Student: The target is an EthD domain-containing protein from Nocardioides.

Target sequence: MFRLTVQYDVPSDPATFDTQYFSQHVPLCASIPGLQATTFSKPRVVGPGTAPYLVAELDFEDVDSFKAAMASPEMGAVAADADTLPAGRVMFTGQLSDG

Starting nanobody, numbered sequentially along the chain: QVQLVESGGGLVQAGGSLRLSCAVSGRTLRLDAMGWFRQAPGKEREFVAGIRWRGGSTYVADSAKGRFTISRDNAKNSVYLQMDSLKPEDTALYYCAAAVYLPDGGELEESYVSYWGQGTQVTVSS

Predicted structure:
């Protein structure tokens, strides 16, 4: 599995972020080609440091499936919608080990 | 596209029963919970009942407790609301709702709903 991770900063208005994210943004993700699984979490820090407000994990079969998804108009629409969300974000990818 | 399609609404006498159904069609993200909300004319939409996909636990609003039962049929990809001992106050448009994320121990809240049905009318005459 190859994972795209998106971490959102704590928004100034969490209720507004949550409503827009789950009602508007999430439905667009269902159309991403090759998407195998999604998870969403609101993490809490363990020990010192800070945690993001919300983490989304999008899993693809392999890096080639991810690259094809990144080239798709569906992912383009998801990215454009993400730019309208009232929180900053950081994104990164990685190969998952066999579980 | 994902669609939630409600059925089973109608007109019923007070004390009567109805069974609402909600079918999920189209490709969706993995669901975490489904449930029912209702909106009476001039009122805010309110939670009625919910069921978690993991573990199958259910929650029913206080106004409906003991009268309404939520259930699911994974083979038919459907959620049901059995409404017994109906009252005129239960008159509303009933919406099926689905969420891809719900905090552990939390009940289904409107802010987590990703997919809504069109609604089915329930009218309870006195």
């Amino acid at each position: 599995m190859f994972r795209l991770t998106v971490q959102y900063d704590v928004p100034s208005d969490p209720a507004t972020f949550d409503t827009q994210y789950f009602s508007q943004h999430v439905p667009l993700c269902a159309s991403i080609p090759g998407l195998q699984a999604t998870t969403f979490s609101k993490p809490r820090v363990v020990g010192p440091g800070t945690a993001p407000y919300l983490v989304a994990e999008l899993d693809f079969e392999d890096v080639d499936s991810f690259k094809a998804a990144m080239a798709s108009p569906e992912m383009g629409a998801v990215a454009a919608d993400a730019d309208t969300l009232p929180a900053g974000r950081v994104m990164f990818t990685g190969q998952l080990s066999d579980g | 596209q994902v669609q939630l399609v409600e059925s089973g609404g109608g007109l019923v006498q007070a004390g009567g029963s109805l069974r609402l159904s909600c079918a999920v069609s189209g490709r969706t993200l993995r669901l975490d919970a489904m449930g029912w909300f209702r909106q009476a004319p001039g009122k805010e939409r309110e939670f009625v009942a919910g069921i978690r996909w993991r573990g199958g636990s259910t929650y029913v609003a206080d106004s409906a407790k003991g009268r309404f039962t939520i259930s699911r049929d994974n083979a038919k990809n459907s959620v049901y609301l059995q409404m017994d001992s109906l009252k005129p106050e239960d008159t509303a448009l009933y919406y099926c709702a689905a969420a891809v994320y719900l905090p552990d121990g939390g009940e289904l809240e409107e802010s987590y709903v990703s997919y809504w049905g069109q609604g089915t009318q329930v009218t309870v005459s006195s």

Tutor: All structures and binding effects discussed here are computed predictions, not experimental findings.

Student: Binder Y101, in CDR3, lies against target F22, F40, S41 and K42. What does Y101E do?

Tutor: It is predicted to be strongly deleterious, and the variant cannot be placed reliably on the target. Glutamate might complement K42, but it probably cannot replace a ring beside two phenylalanines.

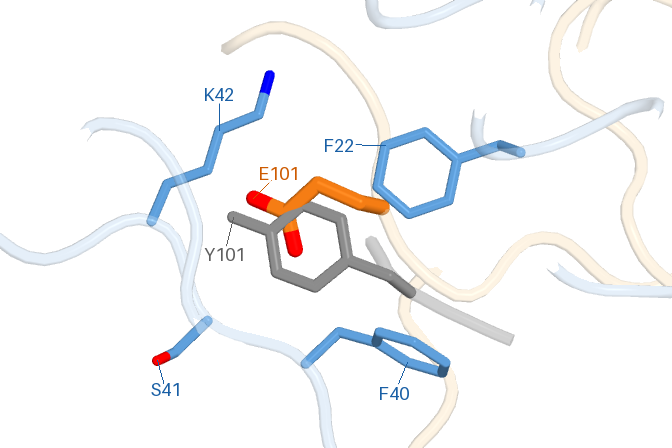
Y101E beside target F22, F40, S41 and K42, with the old side chain gray, the new one orange and target residues blue. Throughout, dashed lines are the polar contacts of just the one model drawn; the discussion ignores those that don't recur across predictions.

Student: In CDR1, binder L29 touches target A30 and T38. How about L29P?

Tutor: That edit is predicted to be neutral, so leucine stays. Proline makes no lasting contact, binder V100 loses target V26, and binder Y101 loses target F40 and S41. The contacts don't explain why those losses are tolerated.

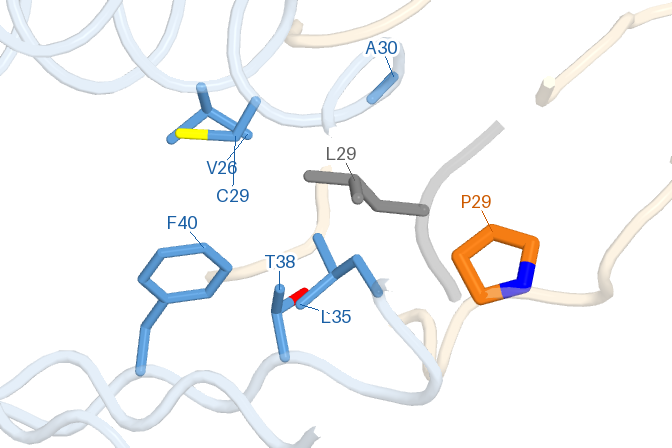
L29P with target V26, A30, T38 and F40.

Student: Binder Y112 rests on target F22 and hydrogen-bonds to K42, while binder Y115 touches target P27. What comes of Y112F/Y115E in CDR3?

Tutor: The pair is computed to be highly unfavorable, with no dependable binding arrangement. Removing the hydroxyl at 112 or putting a charge beside the target's proline could be responsible; this variant cannot separate them.

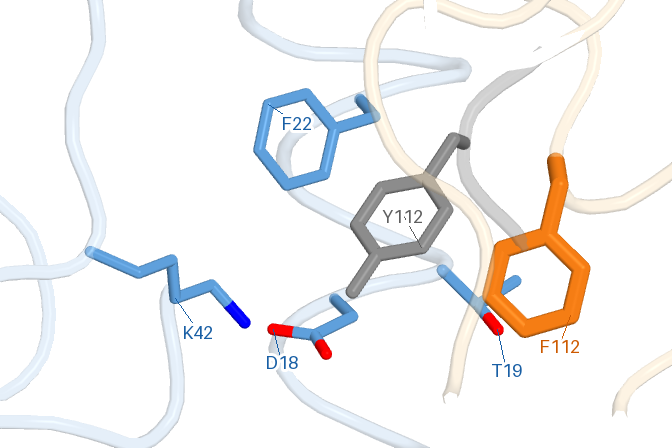
Y112F with target D18, T19, F22 and K42.

Student: Binder S114, also in CDR3, hydrogen-bonds to the backbone of target F22 and touches V26. And S114D?

Tutor: It is predicted to be severely deleterious. No convincing complex forms in the model. Serine's small hydroxyl probably fits closely against this helix, where aspartate would bury a charge and could not donate a hydrogen bond.

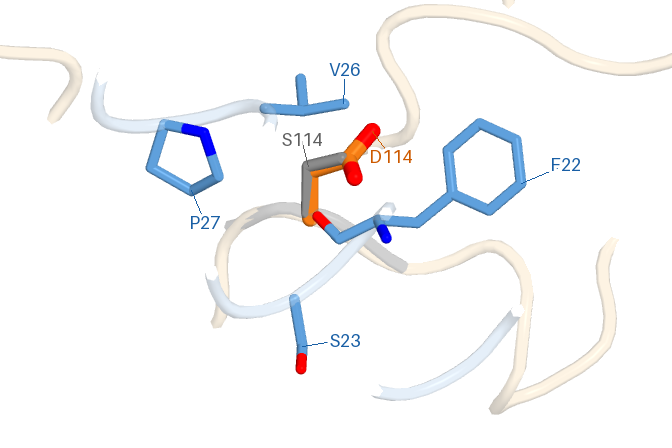
S114D overlaid on the earlier pose, with target F22, S23, V26 and P27.

Student: Back to the binder tyrosine against target F22, F40, S41 and K42: what about Y101N?

Tutor: This is computed to be very unfavorable. The binder adopts a different pose, where N101 touches target M70 and hydrogen-bonds to its backbone. A short polar side chain seems unable to hold the original aromatic patch.

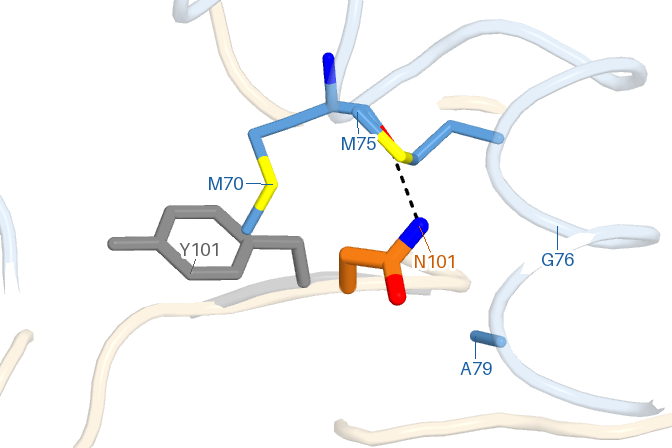
Y101N with target M70, M75, G76 and A79.

Student: What happens with Y112H, where the binder's tyrosine meets target F22 and hydrogen-bonds to K42?

Tutor: The edit is predicted to be beneficial and enters the working design. Histidine keeps both interactions. Its smaller polar ring may fit more comfortably, though the unchanged contacts leave the gain unexplained.

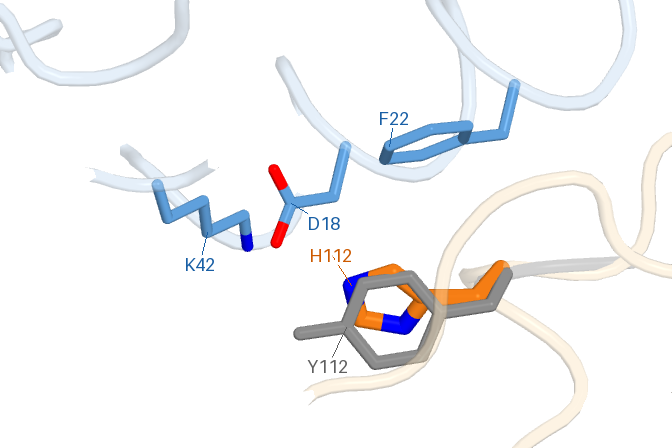
Y112H with target D18, F22 and K42.

Student: Binder L29 now touches target C29, A30 and T38. How does L29Y fare?

Tutor: It is computed to be strongly unfavorable. Tyrosine hydrogen-bonds to the backbone of target C29 and A30 and contacts A30, L35 and T38, but binder H112 loses its bond to target K42. Accommodating the large ring may shift the rest of the interface.

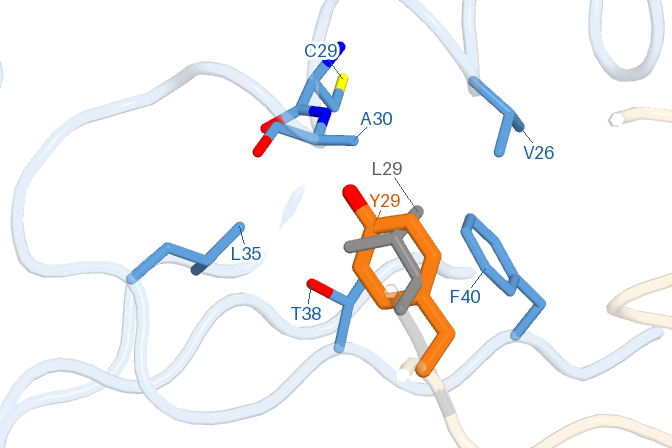
L29Y with target C29, A30, L35 and T38.

Student: Binder V100, in CDR3, sits among target F22, V26 and F40. What does V100L do?

Tutor: It is predicted to be highly deleterious, and the binder has no reliable placement. Leucine is also hydrophobic, so the likely problem is shape: this spot may only have room for the shorter valine.

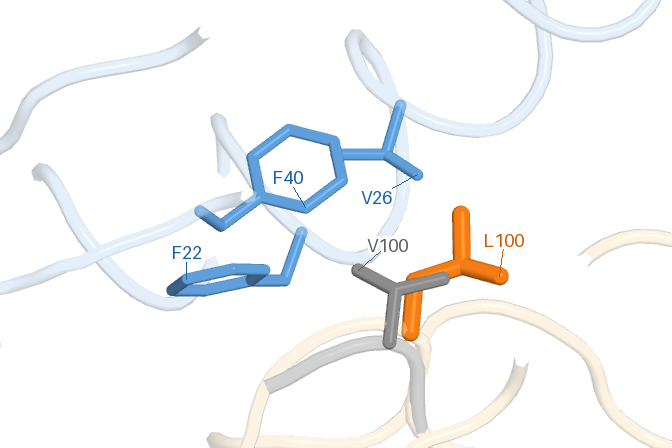
V100L overlaid on the earlier pose, with target F22, V26 and F40.

Student: And Y115F, at the binder ring that leans on target P27?

Tutor: That is computed to be favorable, so the working design becomes Y112H/Y115F. Phenylalanine contacts target P27 and A30, although binder H112 loses its hydrogen bond to target K42. A ring without a hydroxyl plausibly suits this nonpolar helix surface better.

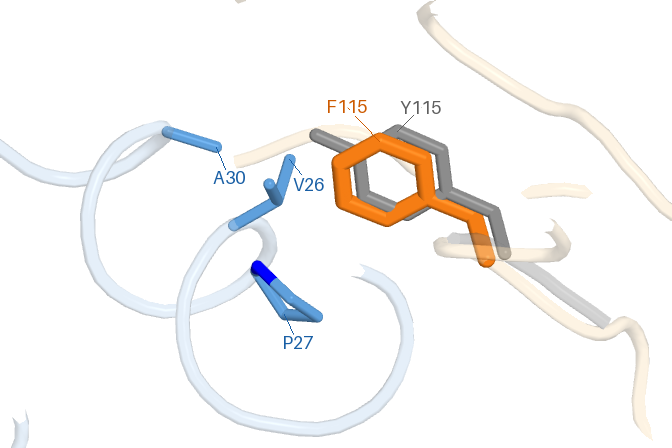
Y115F with target V26, P27 and A30.

Student: Binder S111, in CDR3, touches target T19. What about S111M?

Tutor: It is predicted to be neutral and is not carried forward. Methionine reaches target A15 as well as T19, but the added contact apparently brings no net gain.

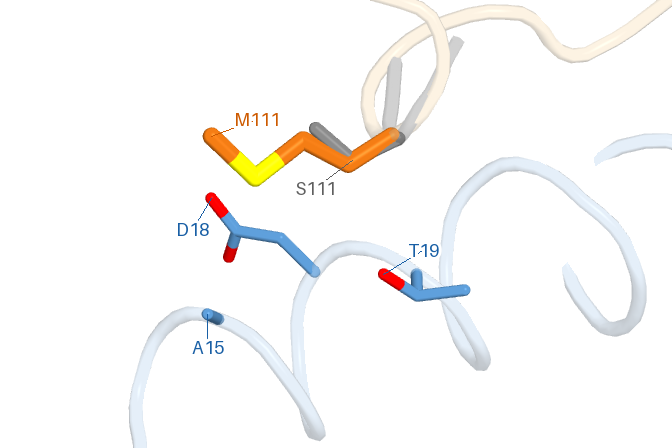
S111M with target A15, D18 and T19.

Student: With binder L29 against target A30 and T38, what follows from L29G?

Tutor: The edit is computed to be unfavorable. Glycine only grazes target T38. Since proline gives up contact without a penalty, added loop flexibility may matter here, beyond the missing side chain.

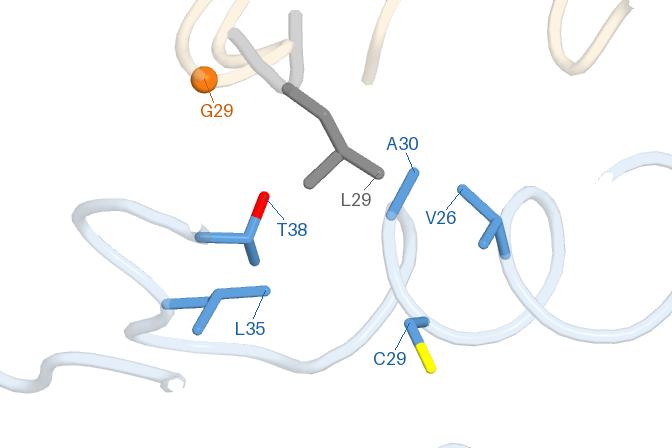
L29G with target C29, A30 and T38.

Student: Binder V100 contacts target F22, V26 and F40, and binder S114 bonds to the F22 backbone while touching V26 and P27. How does V100L/S114Y turn out?

Tutor: Together they are predicted to be severely deleterious, leaving no credible pose. Crowding is a plausible cause. V100L is already very damaging alone, so the effect of S114Y remains unknown.

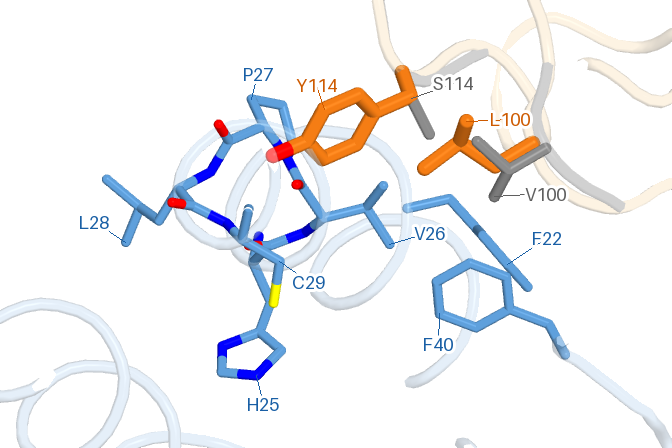
V100L/S114Y overlaid on the earlier pose, with target F22, V26, P27 and F40.

Student: Binder F115 covers target P27 and A30. What about F115L?

Tutor: This variant is predicted to be deleterious. Leucine finds no stable contact, although binder Q1 now touches target S31 and binder L29 reaches target V26. The broad ring probably spans this helix surface in a way leucine cannot.

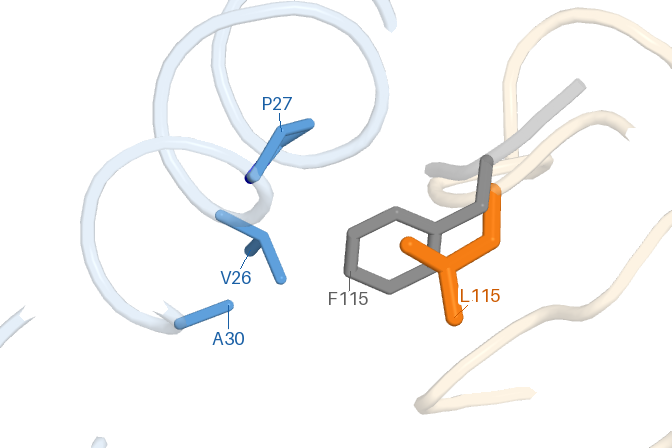
F115L with target V26, P27 and A30.

Student: What does L29K do to the binder position beside target A30 and T38?

Tutor: It is computed to be very unfavorable. Lysine makes no persistent contact, binder Y101 loses target F40 and S41, and binder F115 loses target P27. A long, charged side chain may be poorly accommodated at this largely nonpolar site, unsettling CDR3 too.

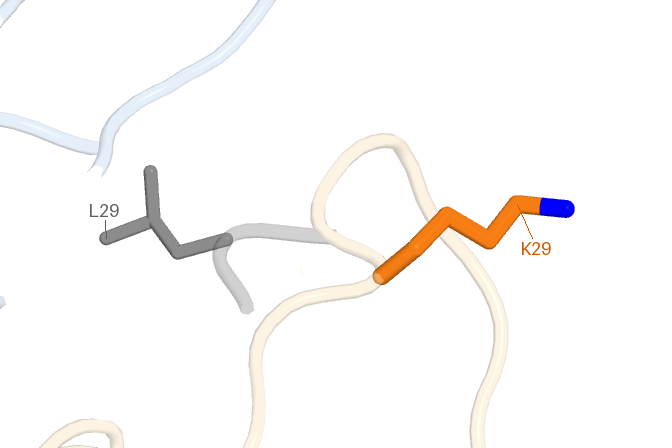
Close-up of the binder edit L29K.

Student: Binder Y101 lies on target F22, F40, S41 and K42, while binder S114 meets the F22 backbone, V26 and P27. And Y101G/S114V?

Tutor: The combination is predicted to be strongly deleterious, with no trustworthy docking. It removes both an aromatic ring and a hydrogen-bonding hydroxyl. Either loss could matter, and their shares cannot be assigned.

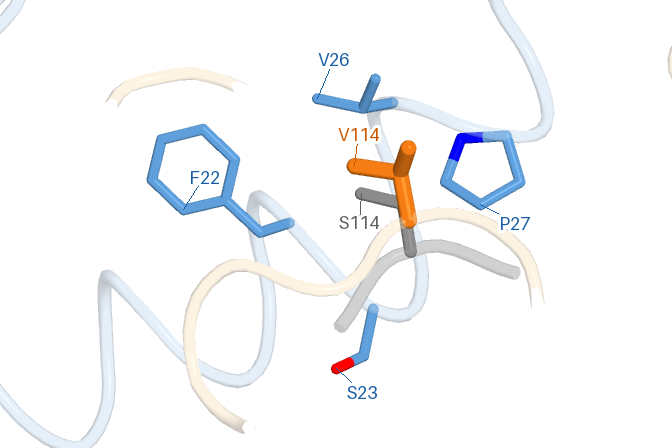
S114V with target F22, S23, V26 and P27.

Student: What about Y101R, replacing that same tyrosine on target F22, F40, S41 and K42?

Tutor: It is computed to be unfavorable, though the drop is smaller than with glutamate or asparagine. Arginine contacts target F22, F40 and K42 and hydrogen-bonds to the F40 backbone. Its long, flat-ended side chain may partly mimic the ring, at the cost of a positive charge near K42.

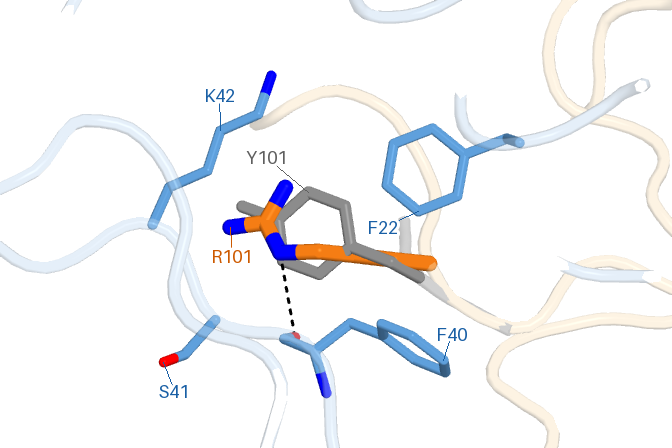
Y101R with target F22, F40, S41 and K42.

Student: In CDR3, binder L102 has no consistent target contact, and binder S111 touches target T19. How does L102Y/S111M fare?

Tutor: The pair is predicted to be beneficial and joins the working design. Binder M111 contacts target A15, D18 and T19, binder L29 gains target V26, and binder Y102 has no steady partner. S111M alone is neutral, which suggests L102Y contributes, by itself or together with methionine. It might shape the loop, but the contacts don't establish how.

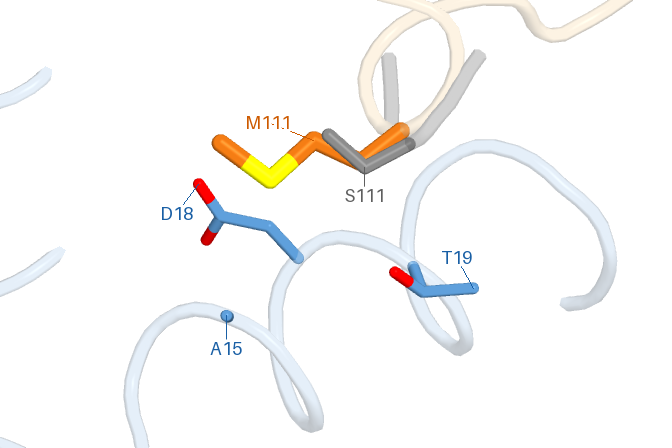
S111M with target A15, D18 and T19.

Student: Which design comes out best overall?

Tutor: The one carrying L102Y/S111M/Y112H/Y115F. Together these edits are computed to be highly favorable relative to the start, and the interface is modelled with confidence.

Final sequence: QVQLVESGGGLVQAGGSLRLSCAVSGRTLRLDAMGWFRQAPGKEREFVAGIRWRGGSTYVADSAKGRFTISRDNAKNSVYLQMDSLKPEDTALYYCAAAVYYPDGGELEEMHVSFWGQGTQVTVSS

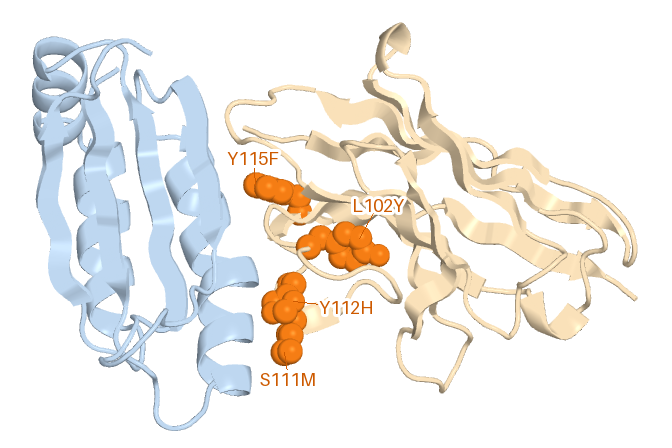
The whole final complex, with the target pale blue, the binder pale orange and side chains that differ from the start as orange spheres.

Student: So what does this target want from a binder?

Tutor: The predictions favor a close-fitting CDR3 over the hydrophobic patch formed by target F22 and V26, on a helical surface, and F40, on a strand. That means compact valine at binder position 100, aromatic tyrosine at 101, and small serine at 114 to hydrogen-bond to the target's F22 backbone.

Around that core, they favor phenylalanine at binder 115, over target V26, P27 and A30, and histidine at 112, which in the final model touches target F22 and hydrogen-bonds to D18. Methionine at binder 111 shows a benefit only alongside tyrosine at 102. In CDR1, binder T28 hydrogen-bonds to the backbone of target A30, and binder L29 lies against target V26, A30 and T38, with proline tolerated there in the starting design.

The predictions argue against leucine at binder 100 or 115, glutamate, asparagine or arginine at 101, aspartate at 114, and tyrosine, lysine or glycine at 29. Extra contacts alone do not ensure better predicted binding, so each side chain should be judged by how the whole interface responds.